The target is the transcriptional regulator MntR.

Target sequence: MIHESGEDYLETILLLQNETGSVRSIDIARKLGYTKASISRAMSILKKSEYIVIDGEGQIILTEKGLHKAKDVYERHQLITTYLVSALGVSMETASEDACRIEHVISEESFEKIKKYVNSL

Starting minibinder sequence: NRLTFEEQEPAGQFDILLETAQNVMKRKGLDTPANRRALARLERQFDAAKRAGDVERMKRVTYALTRFIHELRAAQ

Folding the sequences together gives this model.
């Protein structure tokens, strides 16, 4: 299990991969506004935990484990955001920011109830 | 054409909400020609915004879809 910041990095890697097809540490640093040292440390932790591999040219590649986790975190983000907007009337911008904080800590039971509600159940 | 980083959130949200709207319409017996036309209009507006790369317009159309869903849920 990785920290909340690790899940945020995995999500960012996924979205950059979807956008450009390749991801390097500099791409993540530019997107998030973090230092090279912070990104290097985060990538080392993700690599050690087998969420990513880094090829000989420095490309960051999600493993099957990493891809599954990144997609799971992203789904949580999207459904929690949608719930806050559609059920509670929170603004889109505020809902996205709040979802970023909630998605990592919410129980599976609570998330499944939110998912069911968003899907009109 | 690939979505930019910033386009992915509203695009994902629109897709979720589109499915929600369709499900609500079926469950409440609101799958009327008027509601289908309103939903189709939102889809065309979203697609146009996406083709234009207009993230803010994508967000505005997504918000309009949430309002449409609120109206569907309020209907008896």
């Amino acid at each position: 299990m990785i920290h909340e910041s690790g899940e945020d990095y995995l999500e960012t890697i996924l979205l950059l991969q979807n956008e450009t097809g390749s991801v390097r540490s500099i791409d993540i640093a530019r997107k998030l506004g973090y230092t090279k040292a912070s990104i290097s440390r985060a990538m080392s932790i993700l690599k050690k935990s087998e969420y990513i591999v880094i090829d000989g040219e420095g490309q960051i590649i999600l493993t099957e484990k990493g891809l599954h986790k990144a997609k799971d975190v992203y789904e949580r983000h999207q459904l929690i955001t949608t719930y806050l907007v559609s059920a509670l009337g929170v603004s889109m911008e505020t809902a996205s920011e709040d979802a970023c904080r909630i998605e990592h800590v919410i129980s599976e039971e609570s998330f499944e109830k939110i998912k069911k509600y968003v899907n009109s159940l | 054409n690939r979505l930019t980083f910033e386009e992915q959130e509203p695009a994902g949200q629109f897709d979720i909400l589109l499915e929600t709207a369709q499900n609500v319409m079926k469950r409440k017996g609101l799958d009327t020609p008027a509601n289908r036309r309103a939903l189709a209009r939102l889809e065309r507006q979203f697609d146009a915004a996406k083709r234009a790369g207009d993230v803010e317009r994508m967000k505005r159309v997504t918000y309009a879809l949430t309002r449409f869903i609120h109206e569907l849920r309020a209907a008896q």

All structures and effects described here are computed predictions, and none rests on measurement.

The first mutant carries R2Y: a worse binder than the starting template, by prediction. R2 lies in the binder's N-terminal loop, where it hydrogen-bonds to the backbone of target N18 and rests against target E19. Tyrosine finds no stable partner there, suggesting that the ring cannot stand in for a long, flexible hydrogen-bond donor. R2 is kept.

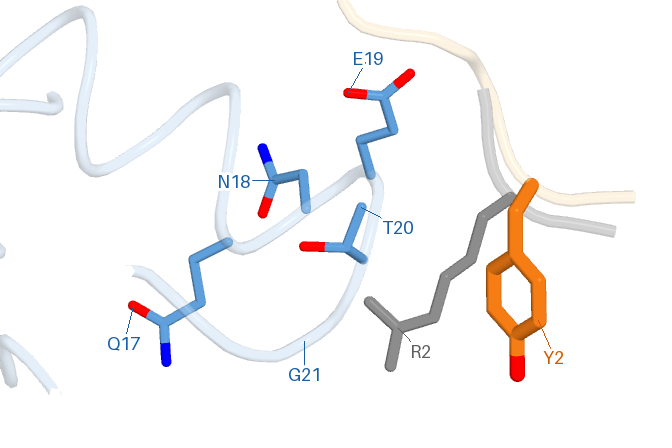
R2Y beside target Q17, N18 and E19, with the old side chain in gray, the new one in orange and target residues in blue. The close-ups each come from a single predicted structure, whose polar contacts are dashed; only those that persist from model to model count as bonds in the text.

If I16L is applied to the template, binding is expected to go down. I16, in helix 1, sits against target Q78 and L79, whereas the mutant docks differently and L16 meets target Y9, A42 and I45. The two side chains are isomers, so the original site probably prefers the β-branched shape of isoleucine. The mutation is dropped.

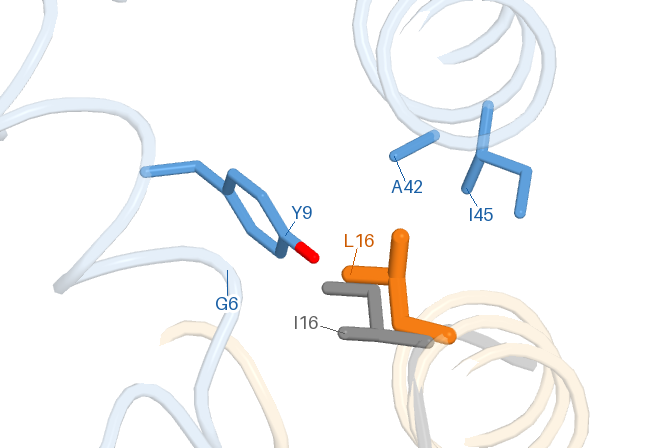
I16L with target Y9, A42 and I45, the old binder superposed on the new pose.

Next to the template, the F5Y/T62V mutant is predicted to bind far better. In helix 1, Y5 preserves the ring's packing against target T12, L15, L16 and K31 and adds a hydrogen bond to T12. In helix 3, V62 touches target M92 as threonine did, but offers it a wholly nonpolar surface. Binder K59 also reaches M92 and binder R27 bonds to the backbone of target L121, while binder Q13 loses its bond to target Q78. Neither mutation can be credited alone, and both enter the template.

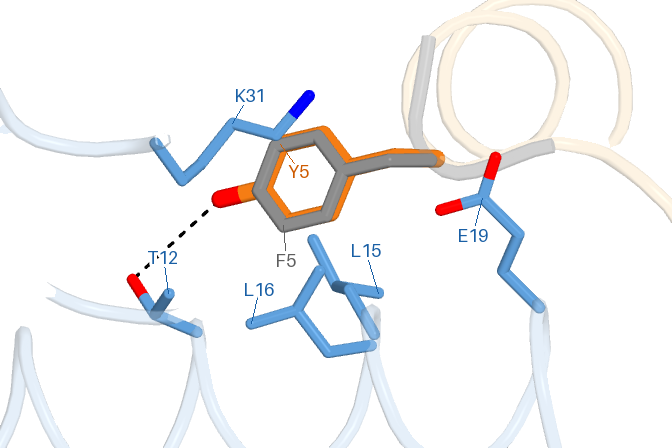
F5Y among target T12, L15, L16, E19 and K31.

Making E7Q in this binder raises predicted binding. Position 7, in helix 1, has no persistent contact with the target before or after, and the hydrogen bond from binder Y5 to target T12 disappears. The contacts therefore do not explain the gain, although removing a negative charge might act at longer range. Q7 is carried forward.

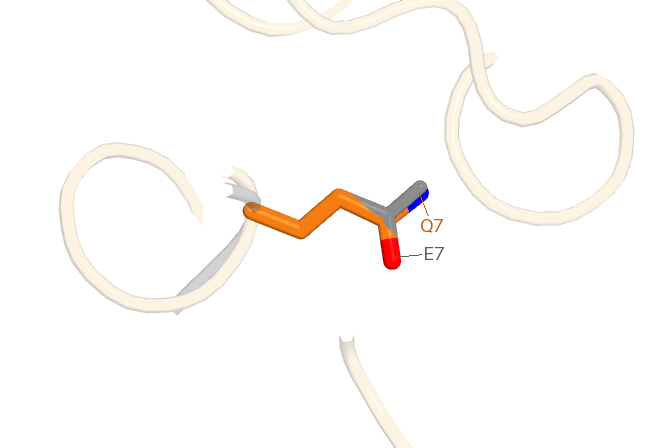
E7Q, with no target residue near enough to be drawn.

The R27Q mutant is expected to bind far less tightly than the template. From helix 1, R27 hydrogen-bonds to the backbone of target S120 and L121, at the end of the target chain. The shorter, neutral glutamine only grazes S120, so arginine's reach and perhaps its charge seem to be needed here. The template retains R27.

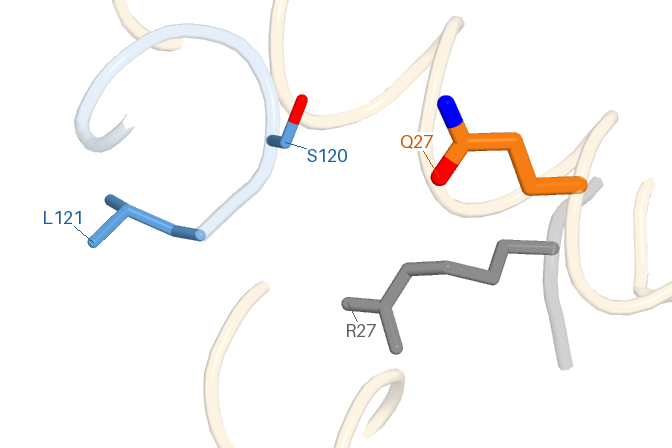
R27Q beside target S120 and L121.

N23Q gives a far worse predicted binder. N23, a turn earlier in helix 1, hydrogen-bonds to the backbone of target N119, which Q23 merely brushes. Binder T20 also loses its packing against N119, and binder L17 and T66 part from target S86. Since the amide is conserved, the extra methylene probably puts it out of register. N23 stays.

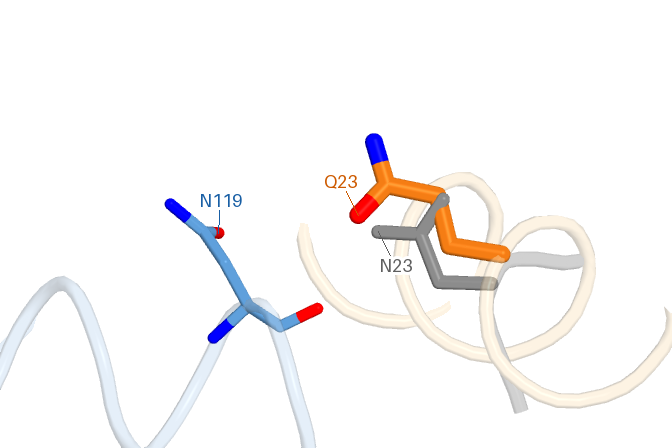
N23Q beside target N119.

If L3H and Y63N are applied together, modelled binding falls sharply. L3, in the N-terminal loop, has only glancing contact with target N18 and E19, whereas Y63, in helix 3, lies against target V85 and M92 and bonds to the M92 backbone. The mutant cannot be placed reliably on the target. Loss of the aromatic ring is the likelier cause, but the two effects are not separated, and neither mutation is kept.

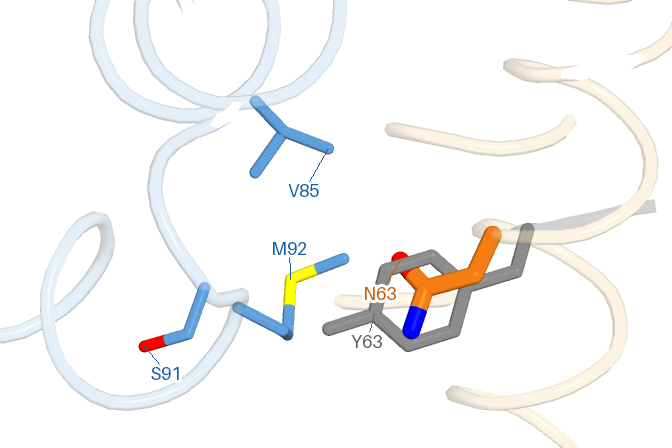
Y63N with target V85, S91 and M92.

Compared with the template, the Y5R/E6D mutant is computed to bind far worse. In helix 1, R5 still touches target L15 and K31 but gives up T12 and L16, and it brings a positive charge close to K31. Meanwhile, the shorter D6 loses the salt bridge that E6 made with the same lysine. Either change could account for the loss, and both are discarded.

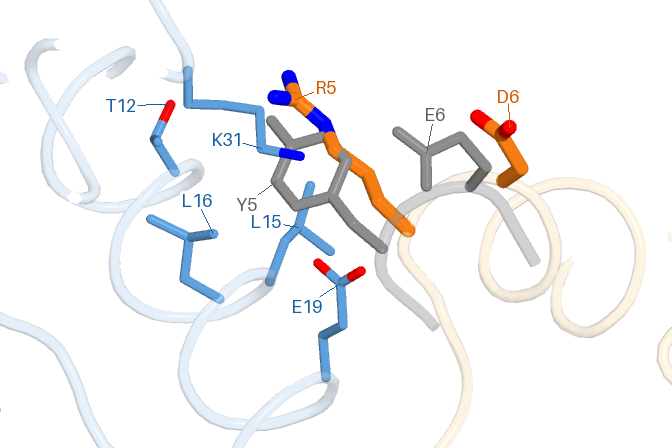
Y5R and E6D with target T12, L15, L16, E19 and K31.

Making E9S in the template greatly lowers predicted binding. E9, in helix 1, hydrogen-bonds to target H77 and S96 through its side chain and to target Y74 and Q78 through its backbone. With serine, no dependable binding mode emerges, presumably because a short hydroxyl side chain cannot span the distance covered by glutamate. E9 remains.

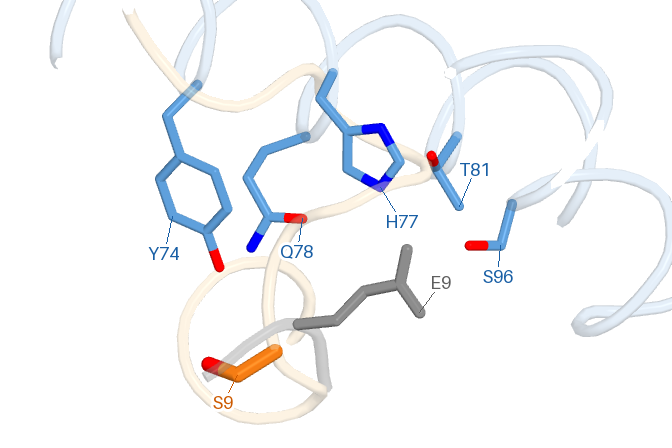
E9S with target Y74, H77, Q78 and S96, the mutant superposed on the template's pose.

The Q13M mutant should, by prediction, bind more tightly than the template. Q13, in helix 1, only skims target Q78, T81, T82 and M92, while methionine settles against T81, V85 and M92. A flexible nonpolar chain of similar length appears to suit this patch of methyl groups and sulfur better than an amide does. Although binder L17 and T66 lose contact with target S86, M13 joins the template.

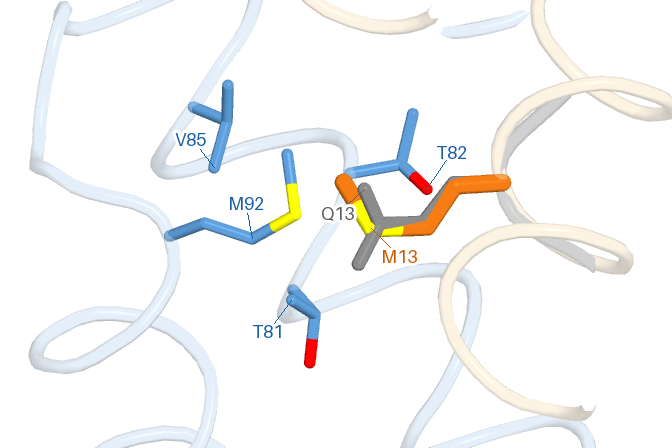
Q13M among target T81, T82, V85 and M92.

I16Y yields a worse predicted binder. Y16 meets target Q78 and L79 just as isoleucine did, but binder T20, a turn along helix 1, no longer rests on target N119. The larger ring may disturb this neighbouring fit, which would agree with the preference for isoleucine's shape inferred from I16L. I16 is again retained.

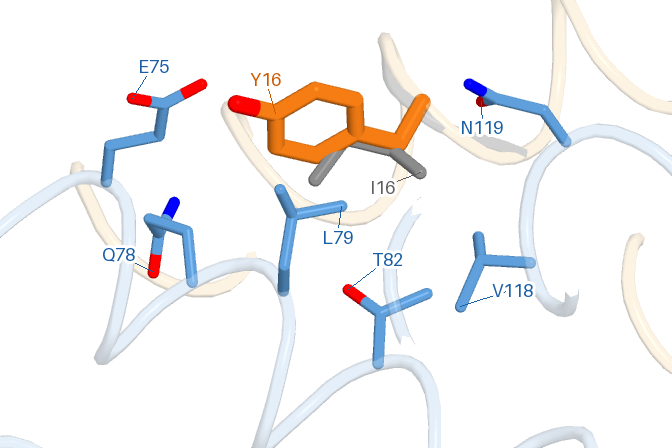
I16Y with target Q78, L79, T82 and N119.

If T4I is applied to the template, binding is expected to drop steeply. T4, in the N-terminal loop, hardly reaches target E19, but I4 lies against target T12, L15 and K31, the patch used by binder Y5. Y5 leaves T12 and picks up target E11 and H77, while binder R2 loses its bonds to the backbone of target Q17 and N18. The new hydrophobic residue seems to compete with the ring for its site, and it is not adopted.

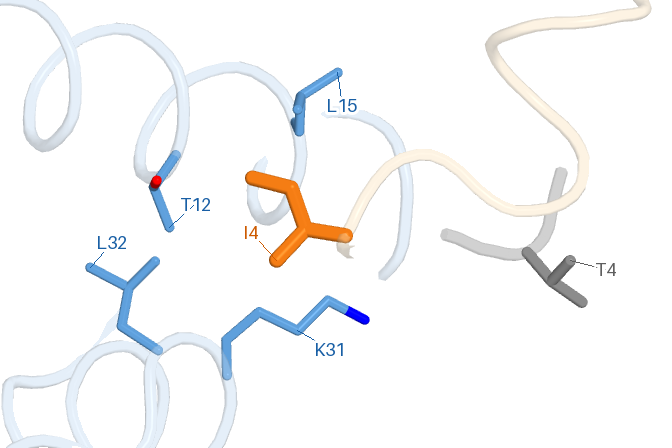
T4I with target T12, L15, K31 and L32, the old binder superposed on the new pose.

Relative to the template, the L17A mutant is modelled as binding worse. L17, in helix 1, covers target T82, whereas alanine makes no lasting contact. Binder I16 takes up T82, but binder T20 and I69 both lose target L121. Leucine's bulk may thus help seat the surrounding interface, and it is kept.

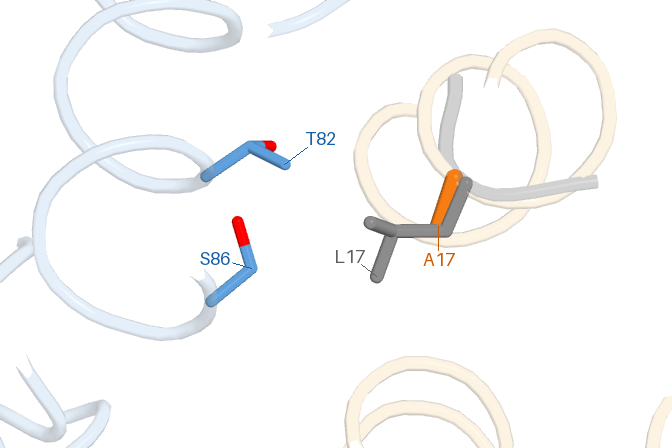
L17A beside target T82 and S86.

Making E9K and K59R together reduces predicted binding. K9 forms a salt bridge with target E11 and lies along target H77 and Q78, but forfeits glutamate's hydrogen bonds to H77 and S96. R59, in helix 3, touches target M92 as lysine did, and binder R2 loses its bonds to target Q17 and N18. The charge reversal is the more plausible cause, given E9S, though it is not isolated. The template is unchanged.

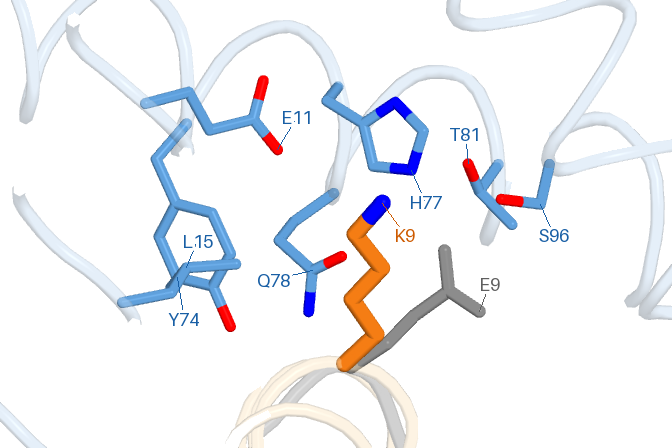
E9K with target E11, H77, Q78 and S96.

The R2Q/N23I mutant is expected to bind less tightly than the template. Q2 keeps the hydrogen bond to the backbone of target N18 but not that to Q17. I23 has no side-chain donor for the backbone of target N119, and binder T20 slips off that residue too. Both mutations remove bonds to the target's main chain, so either may contribute, and neither is retained.

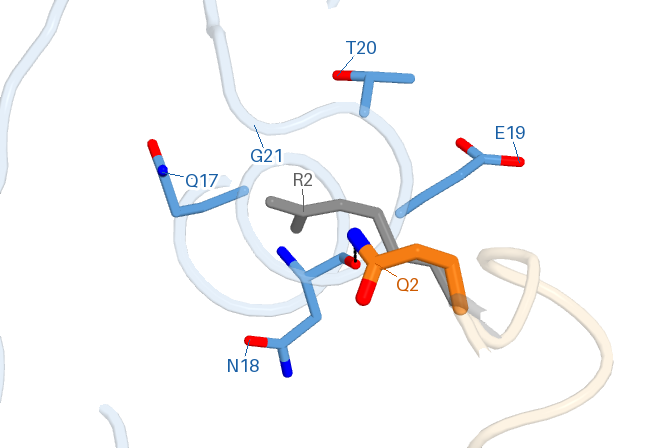
R2Q beside target Q17, N18 and E19.

M13W with R27H makes a far worse predicted binder. In the template, M13 fits against target T81, V85 and M92 and R27 holds the backbone of target S120 and L121, but the mutant's placement is too uncertain to assign contacts. Tryptophan may be too bulky, or histidine, like glutamine before it, too short. Both mutations are set aside.

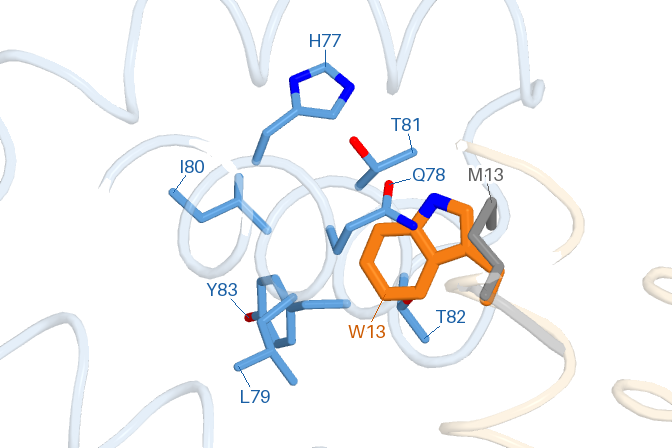
M13W with target Q78, T81 and T82, the mutant superposed on the template's pose.

If Y63F is applied to the template, computed binding goes down. The ring still lies against target V85 and M92, but without the hydroxyl its hydrogen bond to the M92 backbone is gone. Binder T20 and I69 also lose target N119 and L121, respectively. Tyrosine therefore seems to supply a useful polar anchor as well as packing, and Y63 is kept.

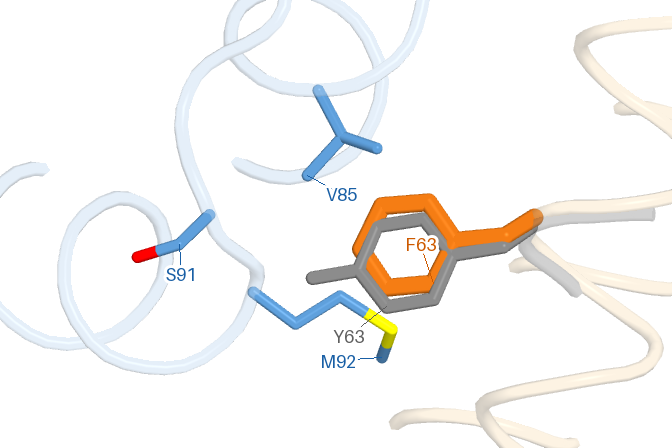
Y63F with target V85, S91 and M92.

The best design overall carries F5Y, E7Q, Q13M and T62V, and is predicted to bind far better than the starting minibinder.

Final sequence: NRLTYEQQEPAGMFDILLETAQNVMKRKGLDTPANRRALARLERQFDAAKRAGDVERMKRVVYALTRFIHELRAAQ

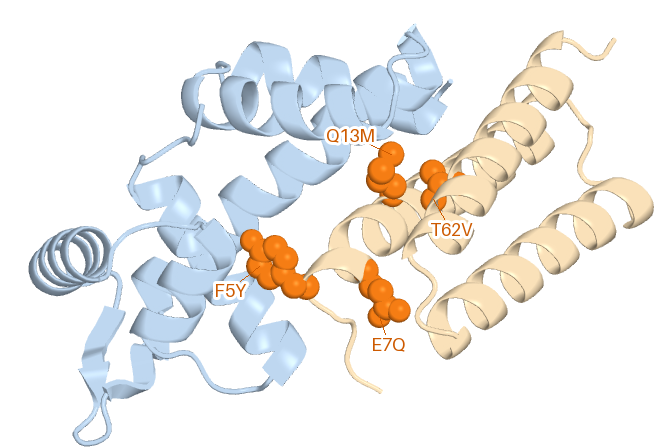
The whole final complex, with the target in pale blue, the binder in pale orange and the side chains that differ from the start as orange spheres.

The predictions favor a binder whose helix 1 carries most of the interface, supported by helix 3. For packing, they favor an aromatic ring at binder position 5 against target T12, L15, L16 and K31, isoleucine at 16 against target Q78 and L79, and leucine at 17 over target T82. The patch around target V85 and M92 is best served by methionine at 13 and tyrosine, with its hydroxyl, at 63. Y5 and V62 are favored as a pair, and Q7 is favored without an evident contact.

The preferred polar side chains appear matched to their partners in length and charge: binder E6 for target K31, binder E9 for target H77 and S96, and binder R2, N23 and R27 as donors to the target backbone. The predictions disfavor altering the reach of these residues or removing their hydrogen-bonding groups. They also argue against reshaping position 16, truncating position 17 or placing a larger hydrophobic residue at position 4 and, less certainly because the evidence comes from double mutants, against positive charge at 5 or 9 and a bulky ring at 13.